Researcher: The target is a bacterial RNA-binding protein: MENKVTFKINGEHIELLALLKALGIAQTGGHAKMIVDSEEVTRNGITEHRRRAKCIKGDLICVGDQKIQLK

The starting nanobody, numbered sequentially along its chain, is: QVQLQESGGGLVQAGGSLRLTCALSERTYRTYGVGWFRQPPGKEREFVASLDERFREIHYTDSVKGRFTISRDNAENTLYLQMNSLKTEDTAVYYCAALAVSPYTGRPLRTYWGQGTQVTVSS

Backbone model:
């Protein structure tokens, strides 16, 4: 069960930047940009390079050792 | 190494209130994100609330908005979750979590979890 959490989306999608900020992983847009540009984020197993990627229900986002299941 | 200890759980009637407390250690890491998660019986651990360490944003999952309030006392290095108007679906083990980041680069290193505190809401 280690380091996997669910996150419920309000609406059709959440932008990657907003998700990182909502979870407290990134404090600012600049911090989120650094995390994404450093290839620290995967979406469904594939490195996500876009801060504004529209993440949807069912996506699995991984940042560091944290797995985030969108619902 | 960050160490977290939750307290304040218990049995409460629906409509009641509880305040959860999470004591964070004075270890070497600078945490950037702190938050509360919960694991209802038979379900995955789910996000409840987070507090941006630089106090720019607070986020709540929709089911707790208006009922739960996250706060932090930096002088006591303590995170709180005030839970009002509790419902039976709030029954869960509640965990606090801290994201450690590199003090040199700001990159995420790992998430630290508390041991959890049981909250049971009876009808």
């Amino acid at each position: 069960m280690e380091n996997k959490v669910t996150f419920k989306i309000n609406g059709e999608h959440i932008e990657l930047l907003a998700l990182l900020k909502a979870l407290g992983i990134a404090q600012t847009g600049g911090h989120a940009k650094m995390i994404v540009d450093s290839e620290e984020v995967t979406r469904n197993g594939i490195t996500e390079h876009r801060r504004r990627a529209k993440c949807i229900k069912g996506d699995l986002i991984c940042v560091g050792d944290q797995k985030i299941q969108l619902k | 190494q960050v160490q977290l200890q939750e307290s304040g759980g218990g049995l409460v009637q629906a409509g009641g209130s509880l305040r959860l407390t999470c004591a964070l250690s004075e270890r070497t890491y600078r945490t950037y994100g702190v938050g509360w998660f919960r694991q209802p019986p038979g379900k995955e651990r789910e996000f409840v609330a987070s507090l941006d360490e630089r106090f720019r944003e607070i986020h709540y999952t929709d089911s707790v908005k208006g009922r739960f309030t996250i706060s932090r006392d930096n002088a006591e290095n303590t995170l709180y979750l005030q839970m009002n108007s509790l419902k039976t679906e709030d029954t869960a083990v509640y965990y606090c979590a801290a994201l450690a980041v590199s003090p040199y680069t700001g990159r995420p290193l790992r998430t630290y979890w508390g041991q959890g505190t049981q909250v049971t809401v009876s009808s």

Modeller: All structures and outcomes here are computed predictions, plausible but not verified by measurement.

Researcher: The first step puts leucine in place of Arg56 in CDR2 and tryptophan in place of Leu99 in CDR3. What happens?

Modeller: The pair is predicted to be beneficial and becomes the running best. Leu99 rests against target Ile25, while the larger tryptophan reaches Gln66 too. Position 56 gives up a marginal contact with target Thr28, and binder Asp62 leaves target Asn10. The broader ring plausibly helps, though neither mutation is tested alone.

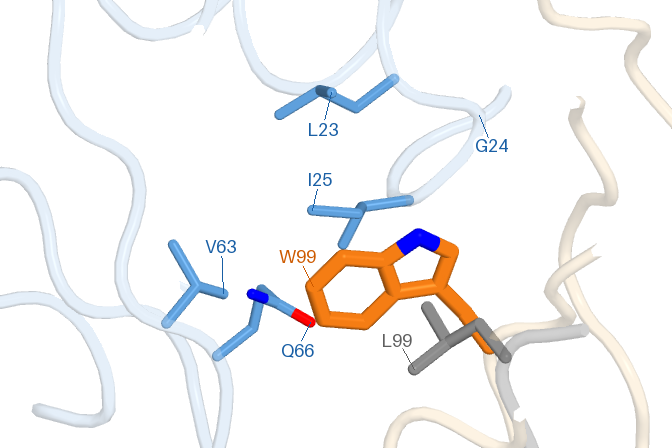
Tryptophan (orange) in place of Leu99 (gray), with target Leu23, Gly24, Ile25, Val63 and Gln66 in blue. Dashes in these pictures mark polar contacts in a single prediction; only those that persist from model to model count as bonds in the text.

Researcher: What about serine in place of Thr31, in CDR1?

Modeller: It ranks higher and is kept. Threonine has no stable partner, whereas the smaller serine hydrogen-bonds through its backbone to target Gln27. Binder Asp62, Arg107 and Pro108 gain contacts with target Asn10, Glu40 and Val63, respectively, while binder Ser50 loses target Leu23, suggesting a subtle resettling of the interface.

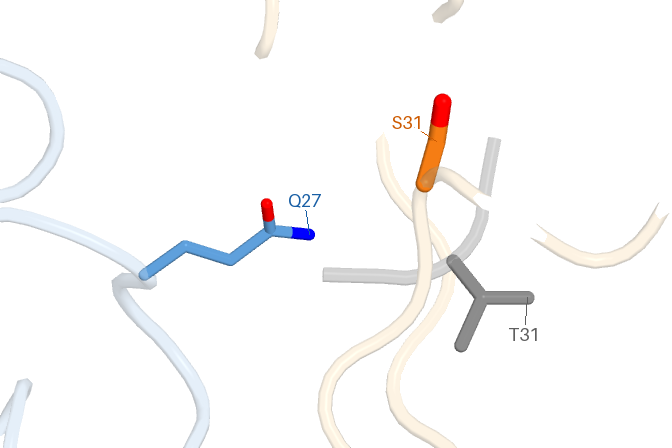
Serine in place of Thr31, beside target Gln27.

Researcher: And histidine in place of Tyr32, glycine in place of Asp52 and lysine in place of Arg107, one in each CDR?

Modeller: This is a better predicted binder, and all three carry forward. His32 grazes target Gln27 as tyrosine does, Gly52 drops a faint contact with it, and Lys107 preserves the salt bridge to target Glu40. These small differences don't explain the gain.

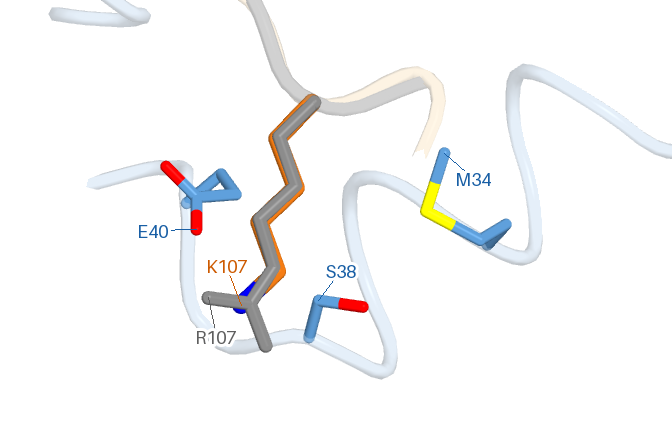
Lysine in place of Arg107, with target Met34, Ser38 and Glu40.

Researcher: How does asparagine in place of the binder's Thr28 fare?

Modeller: It is predicted to be neutral, so the running best stands. Neither polar side chain at this CDR1 position engages the target.

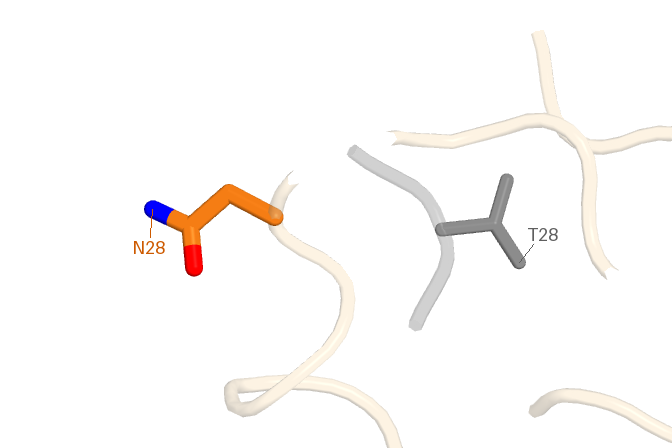
Asparagine in place of Thr28, with the old binder overlaid on the new pose and no target residue nearby.

Researcher: In CDR3, what about threonine in place of Gly106 and histidine in place of Arg110?

Modeller: They rank lower and are dropped. Gly106's backbone hydrogen bond to target His31 disappears, and histidine only skims target Asp65, where arginine sits closely. Binder Lys107 also loses its salt bridge, and Pro108 leaves target Ile35. Glycine may permit a loop shape that branched threonine resists.

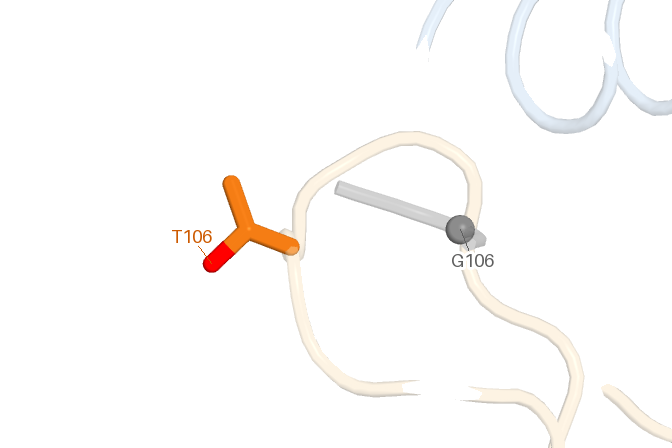
Threonine in place of Gly106, with the old binder overlaid on the new pose and no target residue nearby.

Researcher: Suppose we have aspartate in place of Leu56, leucine in place of Trp99 and isoleucine in place of Pro108?

Modeller: That is a large predicted loss. In the running best, Trp99 hydrogen-bonds to the backbone of target Leu23 and covers Gly24 and Ile25. Leucine, lacking a side-chain donor, retains only Ile25. Ile108 keeps target Val63 but trades Ile35 and Glu40 for Ile25, and binder Gly106 loses its hydrogen bond. Position 56 has no partner either way, so the CDR3 mutations are the likelier cause.

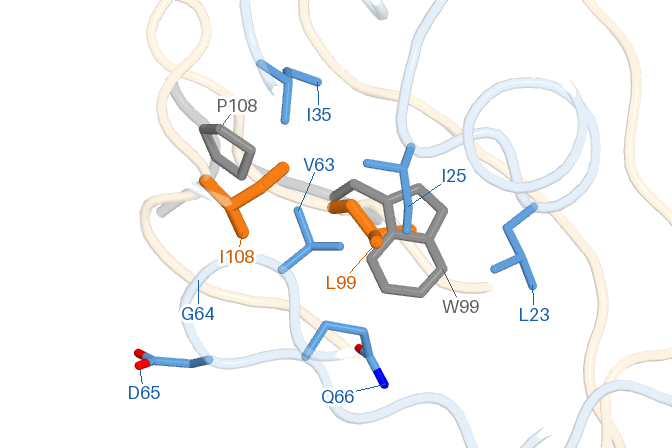
Isoleucine in place of Pro108 and leucine in place of Trp99, with target residues including Leu23, Ile25, Ile35 and Val63.

Researcher: What of asparagine in place of Thr28 together with leucine in place of Val34?

Modeller: The design ranks about the same, and neither is adopted. Both CDR1 positions lack lasting target contacts before and after.

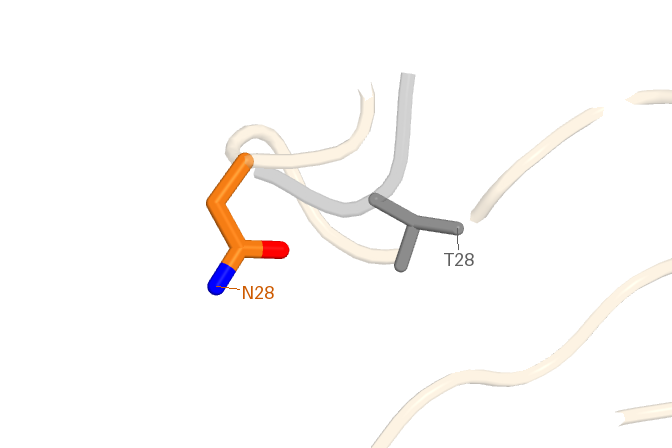
Asparagine in place of Thr28, with no target residue close enough to show.

Researcher: And leucine in place of Glu53, leucine in place of Trp99 and arginine in place of Lys107?

Modeller: It is a far poorer predicted binder. Leu53 in CDR2 gains packing and a backbone hydrogen bond with target Gln27, but Leu99 touches only target Gly24, and Arg107 loses target Glu40. Binder Gly106 and Pro108 shed contacts too. Arginine forms that salt bridge in an earlier design, so removing tryptophan may be what unsettles the loop.

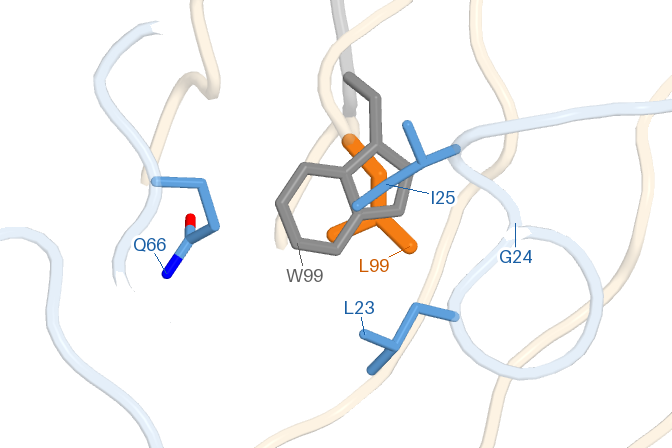
Leucine in place of Trp99, with target Leu23, Gly24, Ile25 and Gln66.

Researcher: What follows from isoleucine in place of Thr105, aspartate in place of Lys107 and asparagine in place of Arg110?

Modeller: Together they are predicted to be strongly deleterious. Position 105 loses its light touch on target Met34, the salt bridge to target Glu40 goes, and Asn110 hardly reaches target Asp65. Binder Gly106 and Pro108 again lose contacts. Removing two positive charges and adding a negative one probably suits these acidic partners poorly.

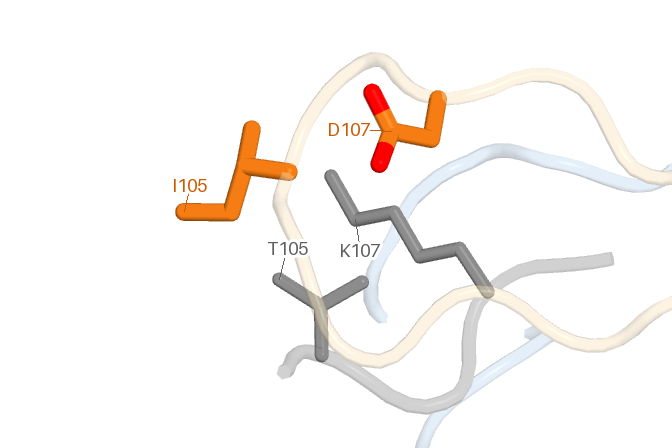
Aspartate in place of Lys107 and isoleucine in place of Thr105, with the old binder overlaid on the new pose and no target residue nearby.

Researcher: How about asparagine in place of Thr28 with methionine in place of Phe55?

Modeller: The predicted effect is neutral, leaving the running best unchanged. Like position 28, position 55 in CDR2 has no consistent target partner with either side chain.

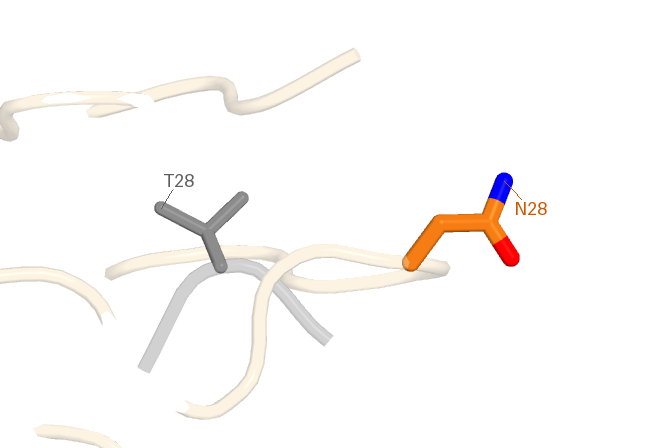
Asparagine in place of Thr28, with the old binder superposed on the new pose and no target residue in range.

Researcher: Then aspartate in place of Ser50, alanine in place of Gly52 and tyrosine in place of Leu109?

Modeller: This ranks far worse. The binder cannot be placed reliably, so its new contacts are unknown. Ser50 in CDR2 hydrogen-bonds to the backbone of target Ala22, and a charged aspartate may be a poor substitute for that hydroxyl, although the other mutations could contribute.

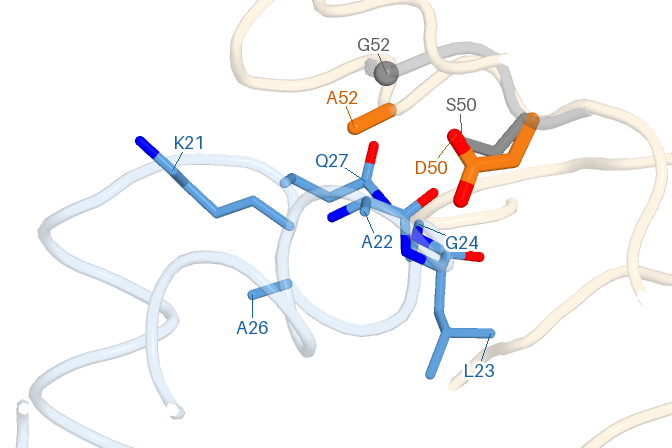
Aspartate in place of Ser50 and alanine in place of Gly52, laid onto the earlier pose near target Lys21 to Gly24, Ala26 and Gln27.

Researcher: What about arginine in place of Lys107 and isoleucine in place of Pro108?

Modeller: The pair is a predicted loss. Arginine keeps the salt bridge to target Glu40, but isoleucine, while still on target Val63, moves from Ile35 and Glu40 to Ile25 and Gly64. New contacts from binder Trp99, Val101 and Thr105 don't make up the difference. Proline's compact, rigid ring probably fits this patch better.

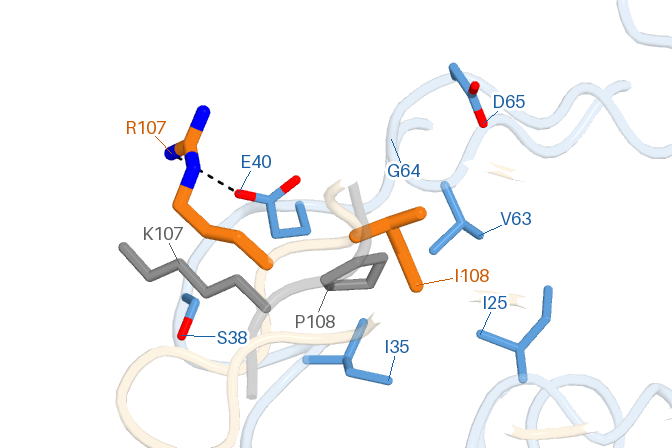
Isoleucine in place of Pro108 and arginine in place of Lys107, with target residues including Ile25, Ile35, Glu40 and Val63.

Researcher: And tyrosine in place of Ser50, alone?

Modeller: It ranks far lower. The ring lies against target Leu23 and Gly24, but the hydrogen bond to Ala22 is gone. Tyrosine presumably holds its hydroxyl too far out to do serine's job.

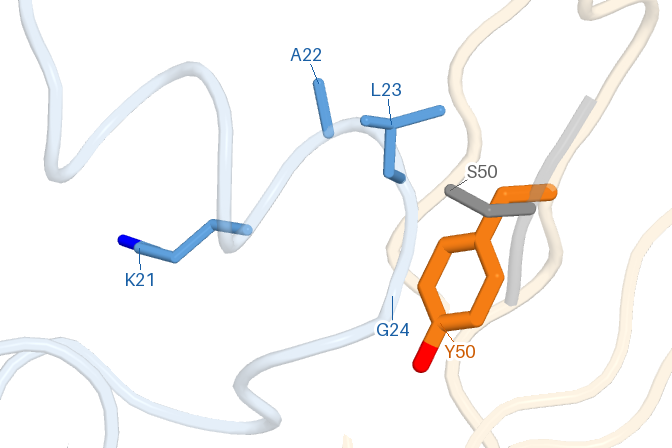
Tyrosine in place of Ser50, with target Lys21, Ala22, Leu23 and Gly24.

Researcher: What happens with alanine in place of Gly33, isoleucine in place of Pro108 and lysine in place of Arg110?

Modeller: The result is a much poorer predicted binder. Position 33 in CDR1 stays marginal. Ile108 merely brushes target Val63 through Gln66, losing proline's close packing, and Lys110 scarcely meets target Asp65 despite keeping the charge. The binder's Gly106 hydrogen bond and Lys107 salt bridge vanish, and its Phe37 leaves target Leu23, suggesting a wider loosening.

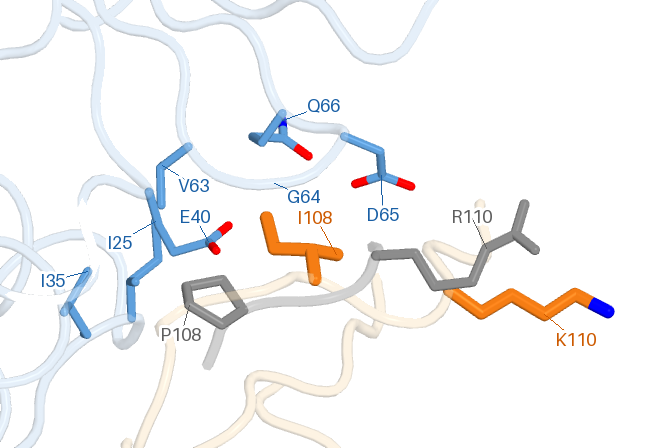
Isoleucine in place of Pro108 and lysine in place of Arg110, with target residues including Ile35, Glu40, Val63 and Asp65.

Researcher: And isoleucine in place of Ser50 with leucine in place of Arg110?

Modeller: They are predicted to be severely deleterious. No trustworthy arrangement of the complex emerges. On chemistry alone, isoleucine cannot reproduce serine's hydrogen bond to target Ala22, and leucine offers no charge to complement target Asp65.

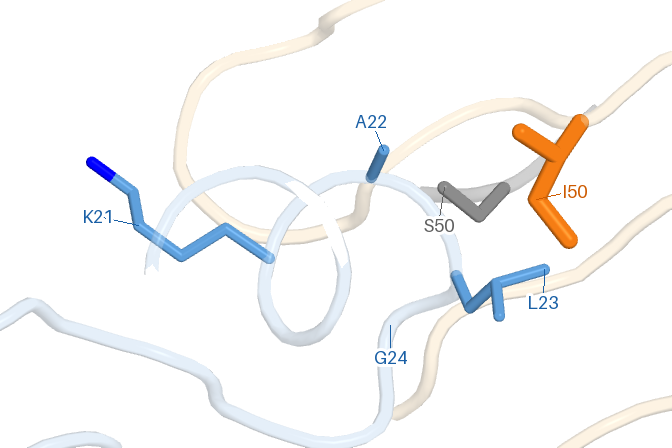
Isoleucine in place of Ser50, with target Lys21, Ala22, Leu23 and Gly24.

Researcher: What of arginine in place of Glu53, serine in place of Lys107 and glycine in place of Pro108?

Modeller: That step brings a large predicted loss. Arg53 gains a backbone hydrogen bond to target Gln27, but Ser107 loses the salt bridge and Gly108 keeps only a trace of contact with target Glu40. The binder shifts, and its Gly106 releases target His31. The smaller residues probably sacrifice both grip and loop rigidity.

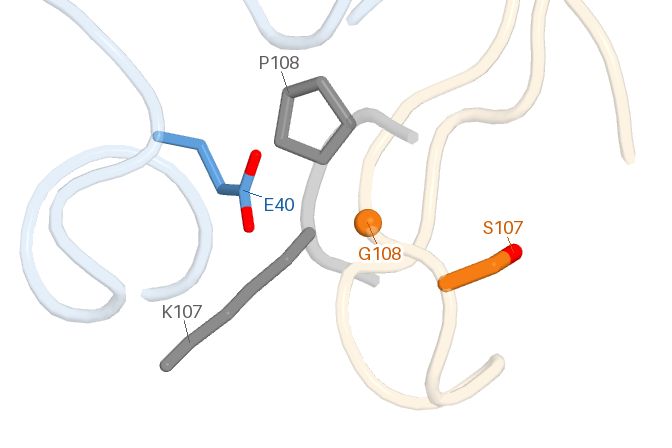
Glycine in place of Pro108 and serine in place of Lys107, near target Glu40, with the old binder overlaid on the new pose.

Researcher: How do alanine in place of Gly52, leucine in place of Thr105 and phenylalanine in place of Leu109 do?

Modeller: They rank worse. Where Leu109 is peripheral, phenylalanine settles against target Val63 and Gly64 and makes a backbone hydrogen bond with Asp65. Ala52 grazes target Gln27, and Leu105 has no stable partner. Binder Phe55 and His59 gain contacts, but Gly106 and Lys107 lose their bonds to target His31 and Glu40, which may outweigh the added packing.

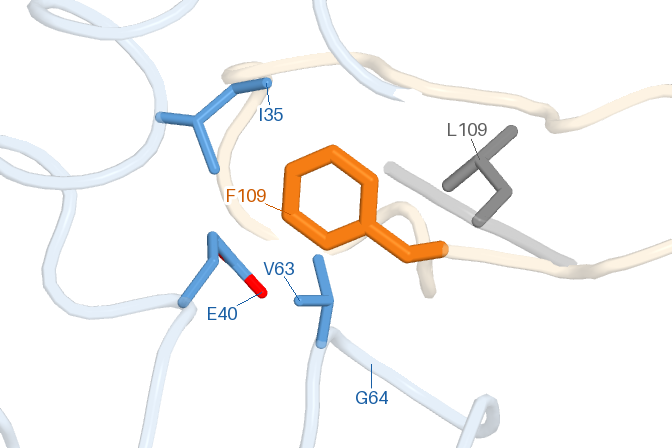
Phenylalanine in place of Leu109, with target Ile35, Glu40, Val63 and Gly64.

Researcher: And leucine in place of His59, in CDR2?

Modeller: It ranks far lower. Histidine rests on target Ala22, and leucine keeps that contact while adding Phe7, so the contacts don't account for the loss.

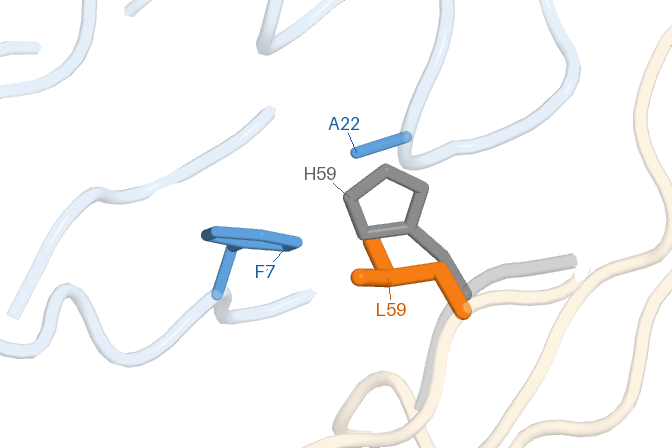
Leucine in place of His59, with target Phe7 and Ala22.

Researcher: Which design comes out best overall?

Modeller: The one from the third step, which ranks far higher than the start and has a confidently predicted interface. It carries Ser31, His32, Gly52, Leu56, Trp99 and Lys107: QVQLQESGGGLVQAGGSLRLTCALSERTYRSHGVGWFRQPPGKEREFVASLGERFLEIHYTDSVKGRFTISRDNAENTLYLQMNSLKTEDTAVYYCAAWAVSPYTGKPLRTYWGQGTQVTVSS

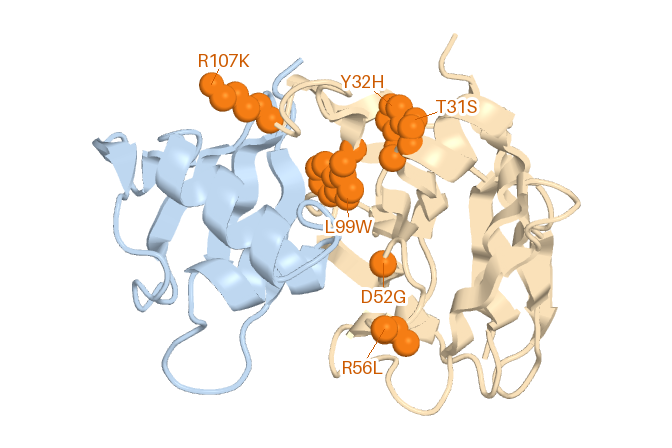
The final complex, with the target pale blue, the binder pale orange and side chains differing from the start as orange spheres.

Researcher: So what does this target want from a binder?

Modeller: In CDR3, the predictions favor Trp99, which both covers target Gly24 and Ile25 and hydrogen-bonds to Leu23. They also favor Gly106 for its backbone bond to target His31, a positive side chain at 107 for target Glu40, Pro108 against target Ile35 and Val63, and Arg110 beside target Asp65. These preferences are inferred from combined mutations. Single mutations support the small, polar Ser50 and the histidine at 59, both at target Ala22.

Unmutated residues also carry the modelled interface. Framework Phe37, Arg45, Phe47 and Trp113 engage the target segment from Asn3 to Phe7, Glu44 and Glu57 pair with target Lys4 and Lys21, and Thr111 hydrogen-bonds to target Asp65 and Gln66.

Binder positions 28, 34 and 55 tolerate the mutations tried. The predictions argue against bulk or charge at 50, an acid at 107, replacing Trp99 or Pro108, and gaining hydrophobic contact at the expense of CDR3's polar bonds.